# Shaping a nanobody against a Duncaniella WYL domain-containing protein

The target, a WYL domain-containing protein from Duncaniella (possibly one domain of it): MGVTRQIGDKPRHVVIDIDSTQAPYIESKPFHRSQKVEQRFDDGSIRISLKVVINNELVRLILGYGGHAEVIAPPELRVKVAESVIKAADRYRE

The starting nanobody: QVQLQESGGGLVQAGGSLRLSCAASGSISGNYVVTWYRQAPGKQREWVATMSRSGKKNYASSVEGRFTLSRDNAKNTVYLQMNSLKPEDTAVYYCNLYVRGEEYWGQGTQVTVSS

Backbone model:
């Protein structure tokens, strides 16, 4: 008996919003070579896309931006990041 | 176990409208994230729109202002209203539901927009 495994770590279309304070830095030093600016908002924030495998390295990279970055899609990545942020926030809550 | 059934696709002329439905069977709470993706022939699957558990909506710039997400929790159904359709919207549209750490996909519904 065996389980057929597909090649599972395919790149996903990742969408992230970056606030106005970090947007210039992210544009000059992209997360990944696939980074594109999909939209610029009136407040100076941007929406970017990446074609990347979702892994712990990506999650940690995004978390390093704290509240300056928000994962819009996919839900798997958004939830992983949100859980870590909420857990961190709870530890600092007085 | 959750199963998703998409419907509402079809052939429509440019400028027309379609409403896609994604009906979930089985037990789901109102605490789910719904996402629509689409895939045109020969292209990678791309993100279209997402509705968070709290109802916050985000759209790809290519569809912003033309597509609208909604849901009817009583019917366990989510909708994607697509207005002002363009030939470049032609694709198979996939509904994705994320709940309690599990991801569910529909089979996809074809949308074809003729010029």
């Amino acid at each position: 008996m065996g389980v057929t495994r597909q090649i599972g770590d395919k790149p996903r279309h990742v969408v992230i919003d970056i606030d106005s304070t970090q947007a210039p830095y992210i544009e000059s030093k992209p997360f990944h070579r696939s980074q594109k600016v999909e939209q610029r908002f009136d407040d100076g924030s941007i929406r970017i896309s990446l074609k990347v495998v979702i892994n712990n390295e990506l999650v940690r990279l995004i978390l390093g931006y704290g509240g300056h970055a928000e994962v819009i899609a996919p839900p798997e990545l958004r939830v992983k990041v949100a859980e870590s942020v909420i857990k961190a926030a709870d530890r600092y809550r007085e | 176990q959750v199963q998703l059934q998409e419907s509402g696709g079809g052939l429509v002329q440019a400028g027309g409208s379609l409403r896609l439905s994604c009906a979930a069977s089985g037990s789901i709470s109102g605490n789910y994230v719904v996402t629509w993706y689409r895939q045109a022939p020969g292209k990678q699957r791309e993100w279209v729109a997402t509705m968070s558990r709290s109802g916050k909506k985000n759209y790809a710039s290519s569809v912003e202002g033309r597509f609208t997400l909604s849901r009817d929790n009583a019917k366990n159904t989510v909708y994607l209203q697509m207005n002002s359709l363009k030939p470049e919207d032609t694709a198979v549209y996939y509904c994705n539901l994320y709940v309690r750490g599990e991801e569910y996909w529909g089979q996809g519904t074809q949308v074809t927009v003729s010029s």

The site on the target combines strand residues, including R12, H13, R47 and E70 to A73, with a helix carrying P75, E76, R78 and V79. Numbering is sequential along each chain and follows no antibody scheme.

All structures are computed, as is every verdict on whether binding rises, falls or holds; nothing is measured. Each variant changes the template, meaning the best nanobody so far.

## 1. N58R

Problem: N58 in CDR2 hydrogen-bonds to target R47 and rests against I72. What does N58R do?

Solution: The modelled interface deteriorates, and no reliable binding arrangement emerges. A long, positive side chain probably sits poorly beside target R47.

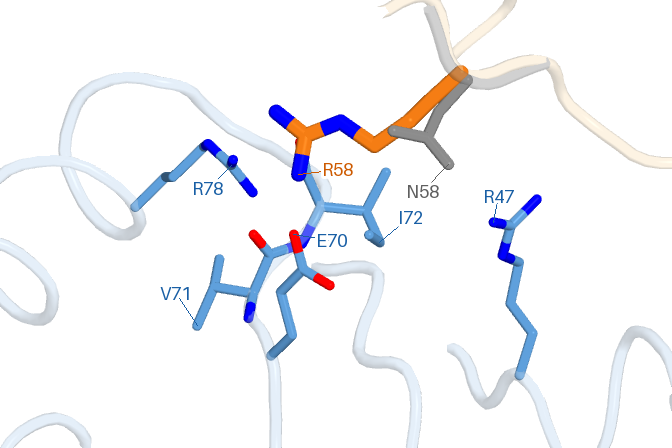
N58R overlaid on the template's pose, with the old side chain gray, the new one orange, and target R47, E70, I72 and R78 blue. Only one of the repeated predictions is pictured each time, with dashes for its possible hydrogen bonds; a bond that most other predictions lack is treated as absent in the text.

## 2. T50N

Problem: T50 in CDR2 only grazes target I72 and A73. How does T50N fare?

Solution: The nanobody's modelled interface deteriorates, leaving its placement uncertain. The more polar amide may suit these nonpolar neighbours less well.

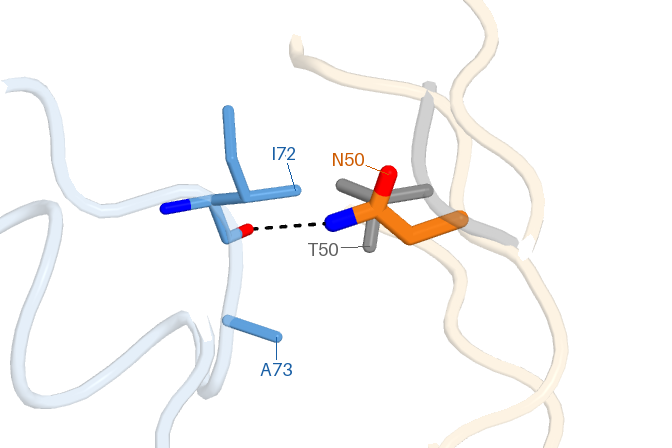
T50N beside target I72 and A73.

## 3. Y98L

Problem: Y98 in CDR3 lies against target P75, E76 and V79. What follows from Y98L?

Solution: With leucine, the modelled interface deteriorates. No dependable pose is found, suggesting that hydrophobicity alone cannot replace tyrosine's broad ring on this helix.

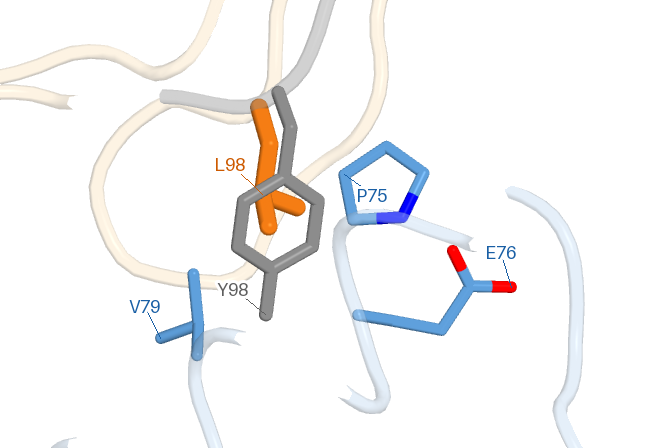
Y98L with target P75, E76 and V79.

## 4. Y98S

Problem: What if Y98S puts serine against the same three helix residues?

Solution: The modelled interface deteriorates, with no clear docking position. Serine keeps a hydroxyl but presumably lacks the reach to cover the patch.

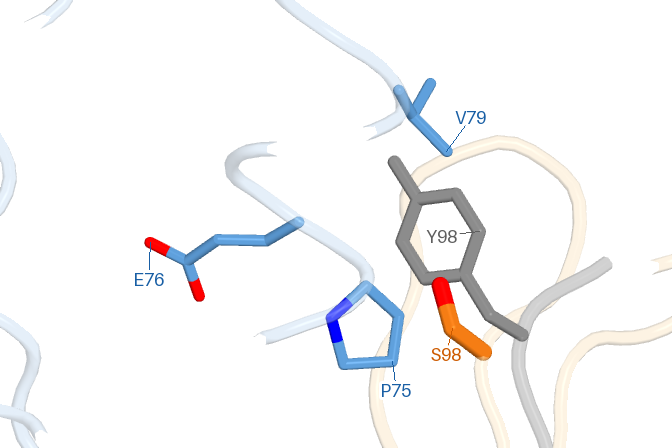
Y98S facing target P75, E76 and V79.

## 5. S52G

Problem: S52 in CDR2 brushes target R78. What happens when S52G removes its side chain?

Solution: The modelled interface improves, and S52G enters the template. Glycine still hardly meets target R78, but binder T50 gains a hydrogen bond to the target's I72 backbone, while binder R53 packs against target V79 and forms a salt bridge with E83. Added flexibility may let the loop settle differently.

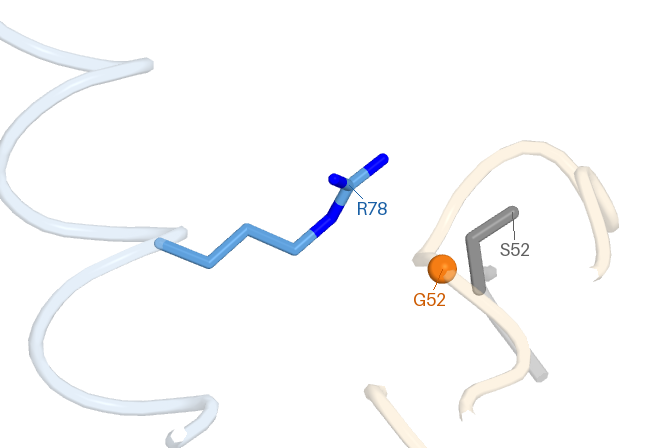
S52G near target R78.

## 6. T35R

Problem: T35 in CDR1 rests on target P75. How does T35R affect the fit?

Solution: The modelled interface deteriorates sharply, and the nanobody cannot be placed reliably. Arginine probably crowds the proline, which offers nothing to balance its charge.

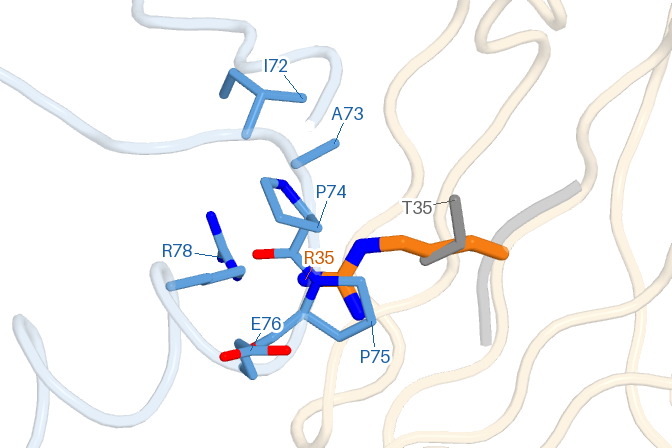
T35R overlaid on the template's pose, near target I72 to E76 and R78.

## 7. V33I

Problem: V33 in CDR1 also contacts target P75. What does the extra carbon of V33I do?

Solution: The modelled interface holds about level, so the template keeps valine. Isoleucine still meets target P75, although binder T35 loses that contact, and the T50 hydrogen bond and R53 salt bridge disappear. The contacts do not explain why these losses cost so little.

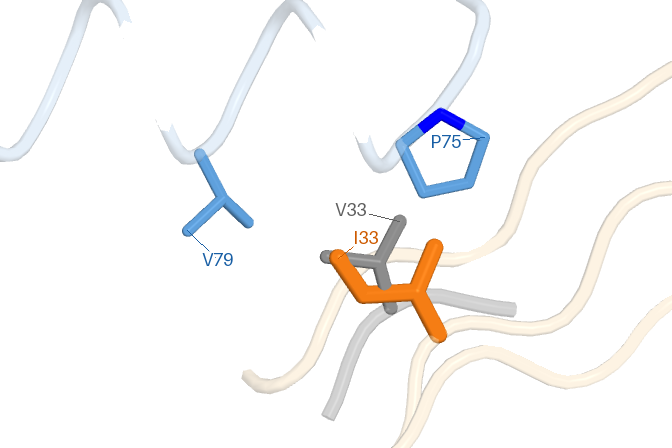
V33I beside target P75 and V79.

## 8. Y98K

Problem: Y98 covers target P75, E76 and V79. What comes of making it positive with Y98K?

Solution: A large deterioration of the modelled interface follows, without a trustworthy pose. Lysine could in principle pair with target E76, but apparently cannot make up for the ring's packing.

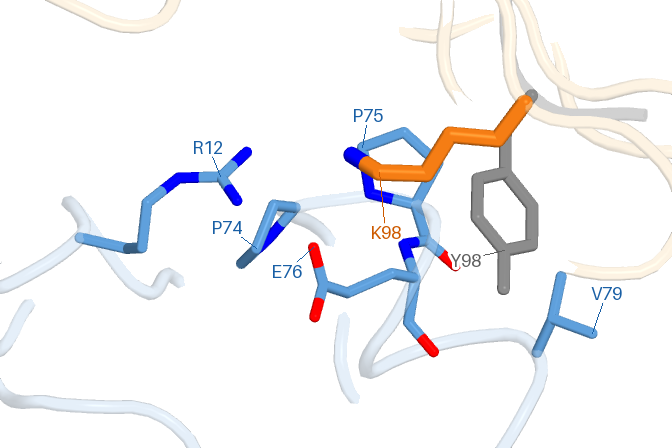
Y98K overlaid on the template's pose, near target R12, P75, E76 and V79.

## 9. G52K, Y59F, Y98M and E103D

Problem: G52 grazes target R78, Y59 makes a backbone hydrogen bond to target R47, and Y98 covers the helix. Binder E103 forms a salt bridge with target R12, close to the like-charged E76. How do G52K, Y59F, Y98M and E103D fare together?

Solution: The modelled interface deteriorates greatly, and no convincing complex forms. Losing Y98 is a plausible cause, but no change is isolated.

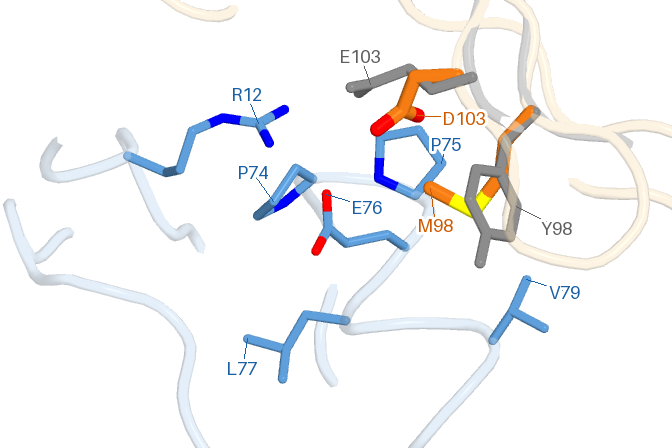
Y98M and E103D overlaid on the template's pose, near target R12, P75, E76 and V79.

## 10. G52Y

Problem: G52 makes only glancing contact with target R78. What does G52Y bring?

Solution: The modelled interface improves, and the template takes Y52. Tyrosine packs against target R78 and hydrogen-bonds to the I72 backbone, while binder Q44 and R45 gain contacts with target K51. These gains seem to outweigh losing the T50 hydrogen bond and the helix packing of binder T35 and R53.

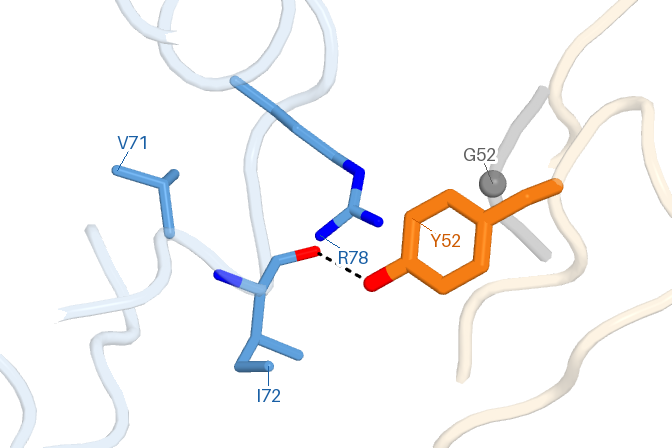
G52Y with target V71, I72 and R78.

## 11. Y52K, N58H, Y59S and Y98H

Problem: Y52 engages target I72 and R78, binder N58 and Y59 bond to target R47, and Y98 lies on the helix. What results from Y52K, N58H, Y59S and Y98H?

Solution: The modelled interface deteriorates severely, leaving the pose unresolved. Removing both packing tyrosines, Y52 and Y98, may be responsible, though the effects cannot be separated.

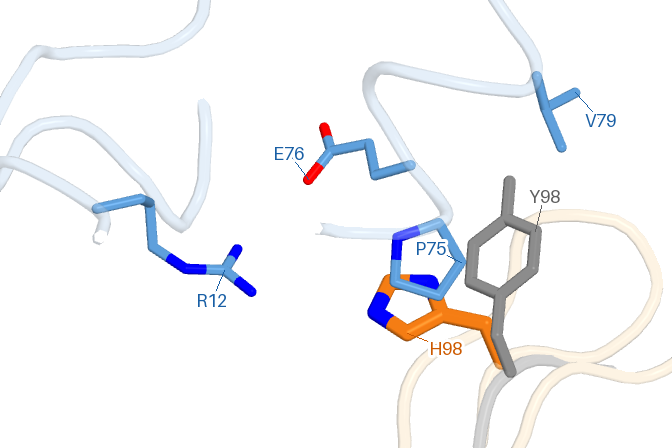
Y98H overlaid on the template's pose, near target R12, P75, E76 and V79.

## 12. V33I

Problem: V33 still touches target P75. How does V33I fare in a template carrying Y52?

Solution: This time the modelled interface improves, and I33 is kept. It packs against the same proline, while binder R45 loses its backbone hydrogen bond to target K51. The contacts leave the gain unexplained, but the change's value evidently depends on the surrounding sequence.

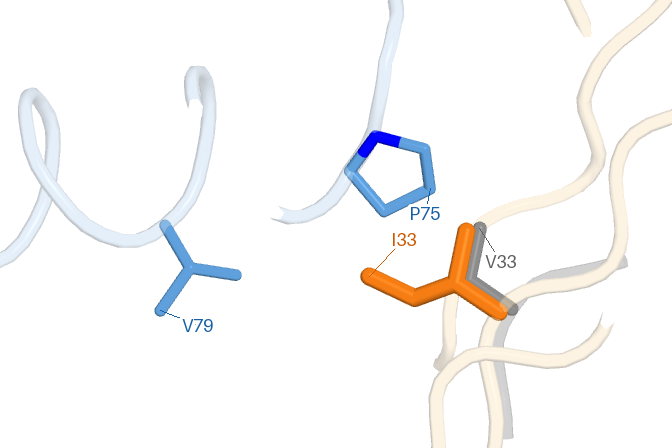
V33I next to target P75 and V79.

## 13. Y52R, N58D, R100S and G101T

Problem: Y52 contacts target I72 and R78, and binder N58 contacts target R47 and I72. In CDR3, R100 and G101 have no lasting partners. What do Y52R, N58D, R100S and G101T do?

Solution: The modelled interface deteriorates markedly. Binder R52 and D58 form salt bridges with target E70 and R47 respectively, but binder K56 loses its own bridge to E70. R52 also lacks tyrosine's hydrogen bond and lies against the positive target R78. Those costs may outweigh the new pairings, though no single change can be blamed.

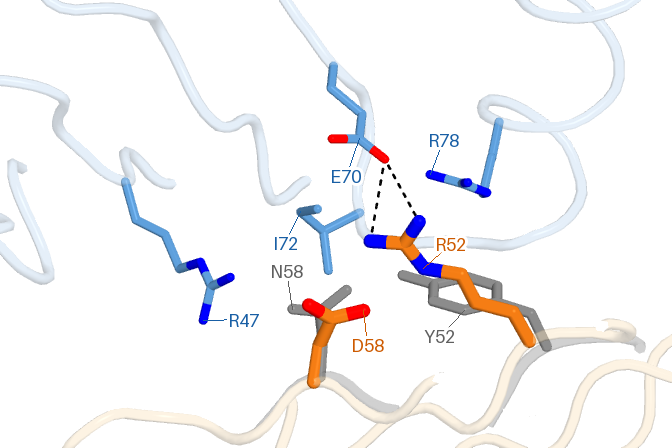
Y52R and N58D among target R47, E70, I72 and R78.

## 14. T50V, G55D, Y59S and R100S

Problem: T50 skims target I72 and A73, and binder Y59 makes a backbone hydrogen bond to target R47. Binder G55 and R100 make no consistent contact. What is the effect of T50V, G55D, Y59S and R100S?

Solution: The modelled interface improves, and all four join the template. S59 retains the backbone bond, V50 lightly touches target I72, and framework E64 gains a hydrogen bond to target Q39. Valine may suit the nonpolar surface, but the credit belongs to the set.

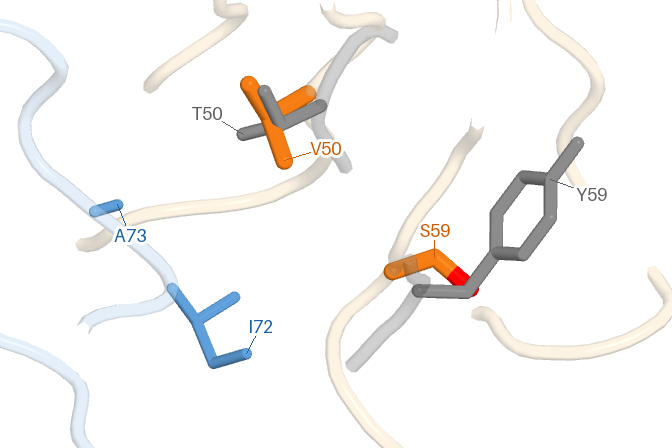
Y59S and T50V, shown with target I72 and A73.

## 15. S59K

Problem: S59 in CDR2 has a backbone hydrogen bond to target R47. What does S59K do?

Solution: The modelled interface is about as good as before, and S59 stays. The backbone bond persists, probably because it needs no particular side chain, although binder E64 loses its bond to target Q39.

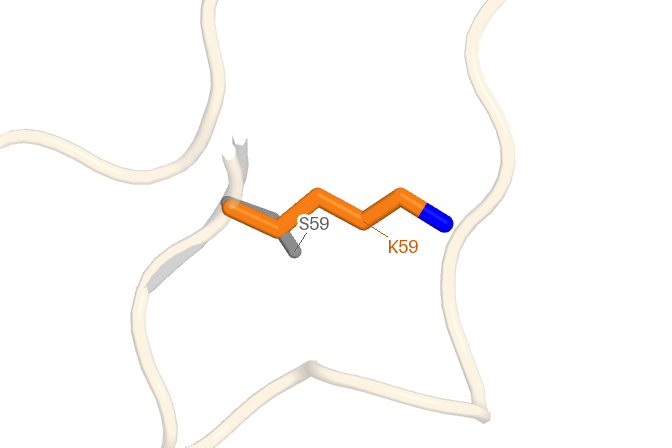
S59K, with no target residue near enough to draw.

## 16. Y52V, Y98R, E102R and Y104R

Problem: Y52 meets target I72 and R78, and Y98 meets the helix, while CDR3's E102 and Y104 lack stable contacts. How do Y52V, Y98R, E102R and Y104R fare?

Solution: The modelled interface deteriorates steeply, with no credible placement. Lost tyrosine packing and added positive charge near target R12 are both possible causes.

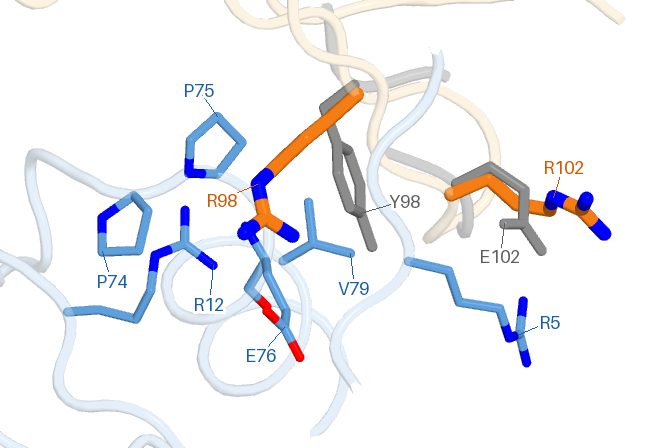
Y98R and E102R overlaid on the template's pose, near target R5, R12, P75, E76 and V79.

## 17. Y98S

Problem: Y98 still spans target P75, E76 and V79. What does Y98S do in the present template?

Solution: Here the modelled interface deteriorates greatly. Serine reaches only target P75, which supports the idea that the ring matters by covering E76 and V79 too.

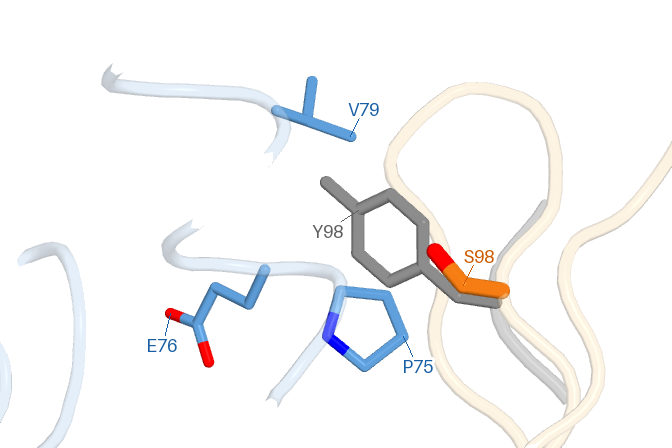
Y98S beside target P75, E76 and V79.

## 18. Y104F

Problem: Y104 in CDR3 has no persistent target contact. What happens when Y104F removes its hydroxyl?

Solution: The modelled interface is essentially unchanged, and the template stands. Phenylalanine makes no lasting contact either, so the hydroxyl appears dispensable.

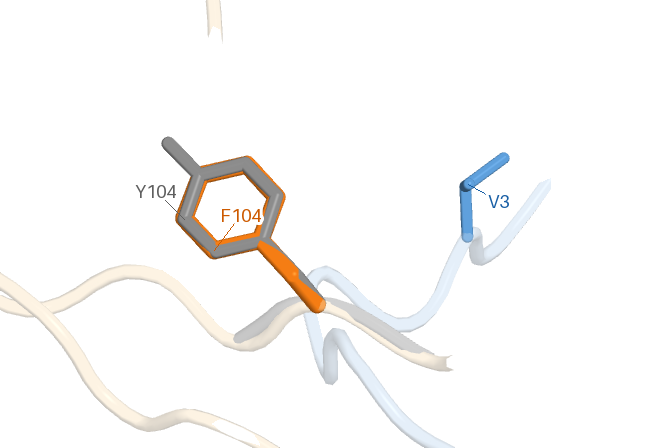
Y104F near target V3.

## What this target wants

The best design comes from variant 14: QVQLQESGGGLVQAGGSLRLSCAASGSISGNYIVTWYRQAPGKQREWVAVMYRSDKKNSASSVEGRFTLSRDNAKNTVYLQMNSLKPEDTAVYYCNLYVSGEEYWGQGTQVTVSS

It carries V33I, T50V, S52Y, G55D, Y59S and R100S. Its interface is confidently modelled and predicted to be far better than the starting one.

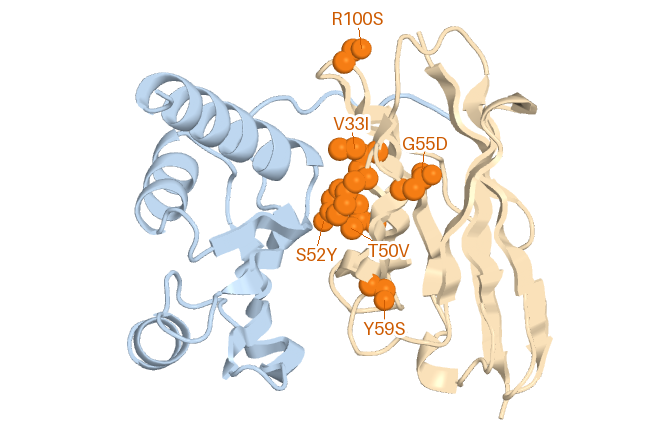
The final complex, with the target pale blue, the binder pale orange and side chains that differ from the start as orange spheres.

The predictions favor tyrosine at two binder positions: Y98 across target P75, E76 and V79, and Y52 against target R78 with a hydrogen bond to the I72 backbone. Alongside Y52, they prefer isoleucine at binder position 33, against target P75.

Framework W47, never varied, lays a large aromatic group on target V15, R47, I72 and A73. Polar contacts surround it: binder N58 bonds to target R47, binder S61 and E64 engage target E38 and Q39, and binder K56 and E103 pair with target E70 and R12. Binder position 59 keeps its backbone bond as tyrosine, serine or lysine.

The predictions disfavor replacing binder Y98, placing arginine at 35 or 58, and placing asparagine at 50. Overall, they favor preserving broad packing and backbone hydrogen bonds over trading them for extra charges.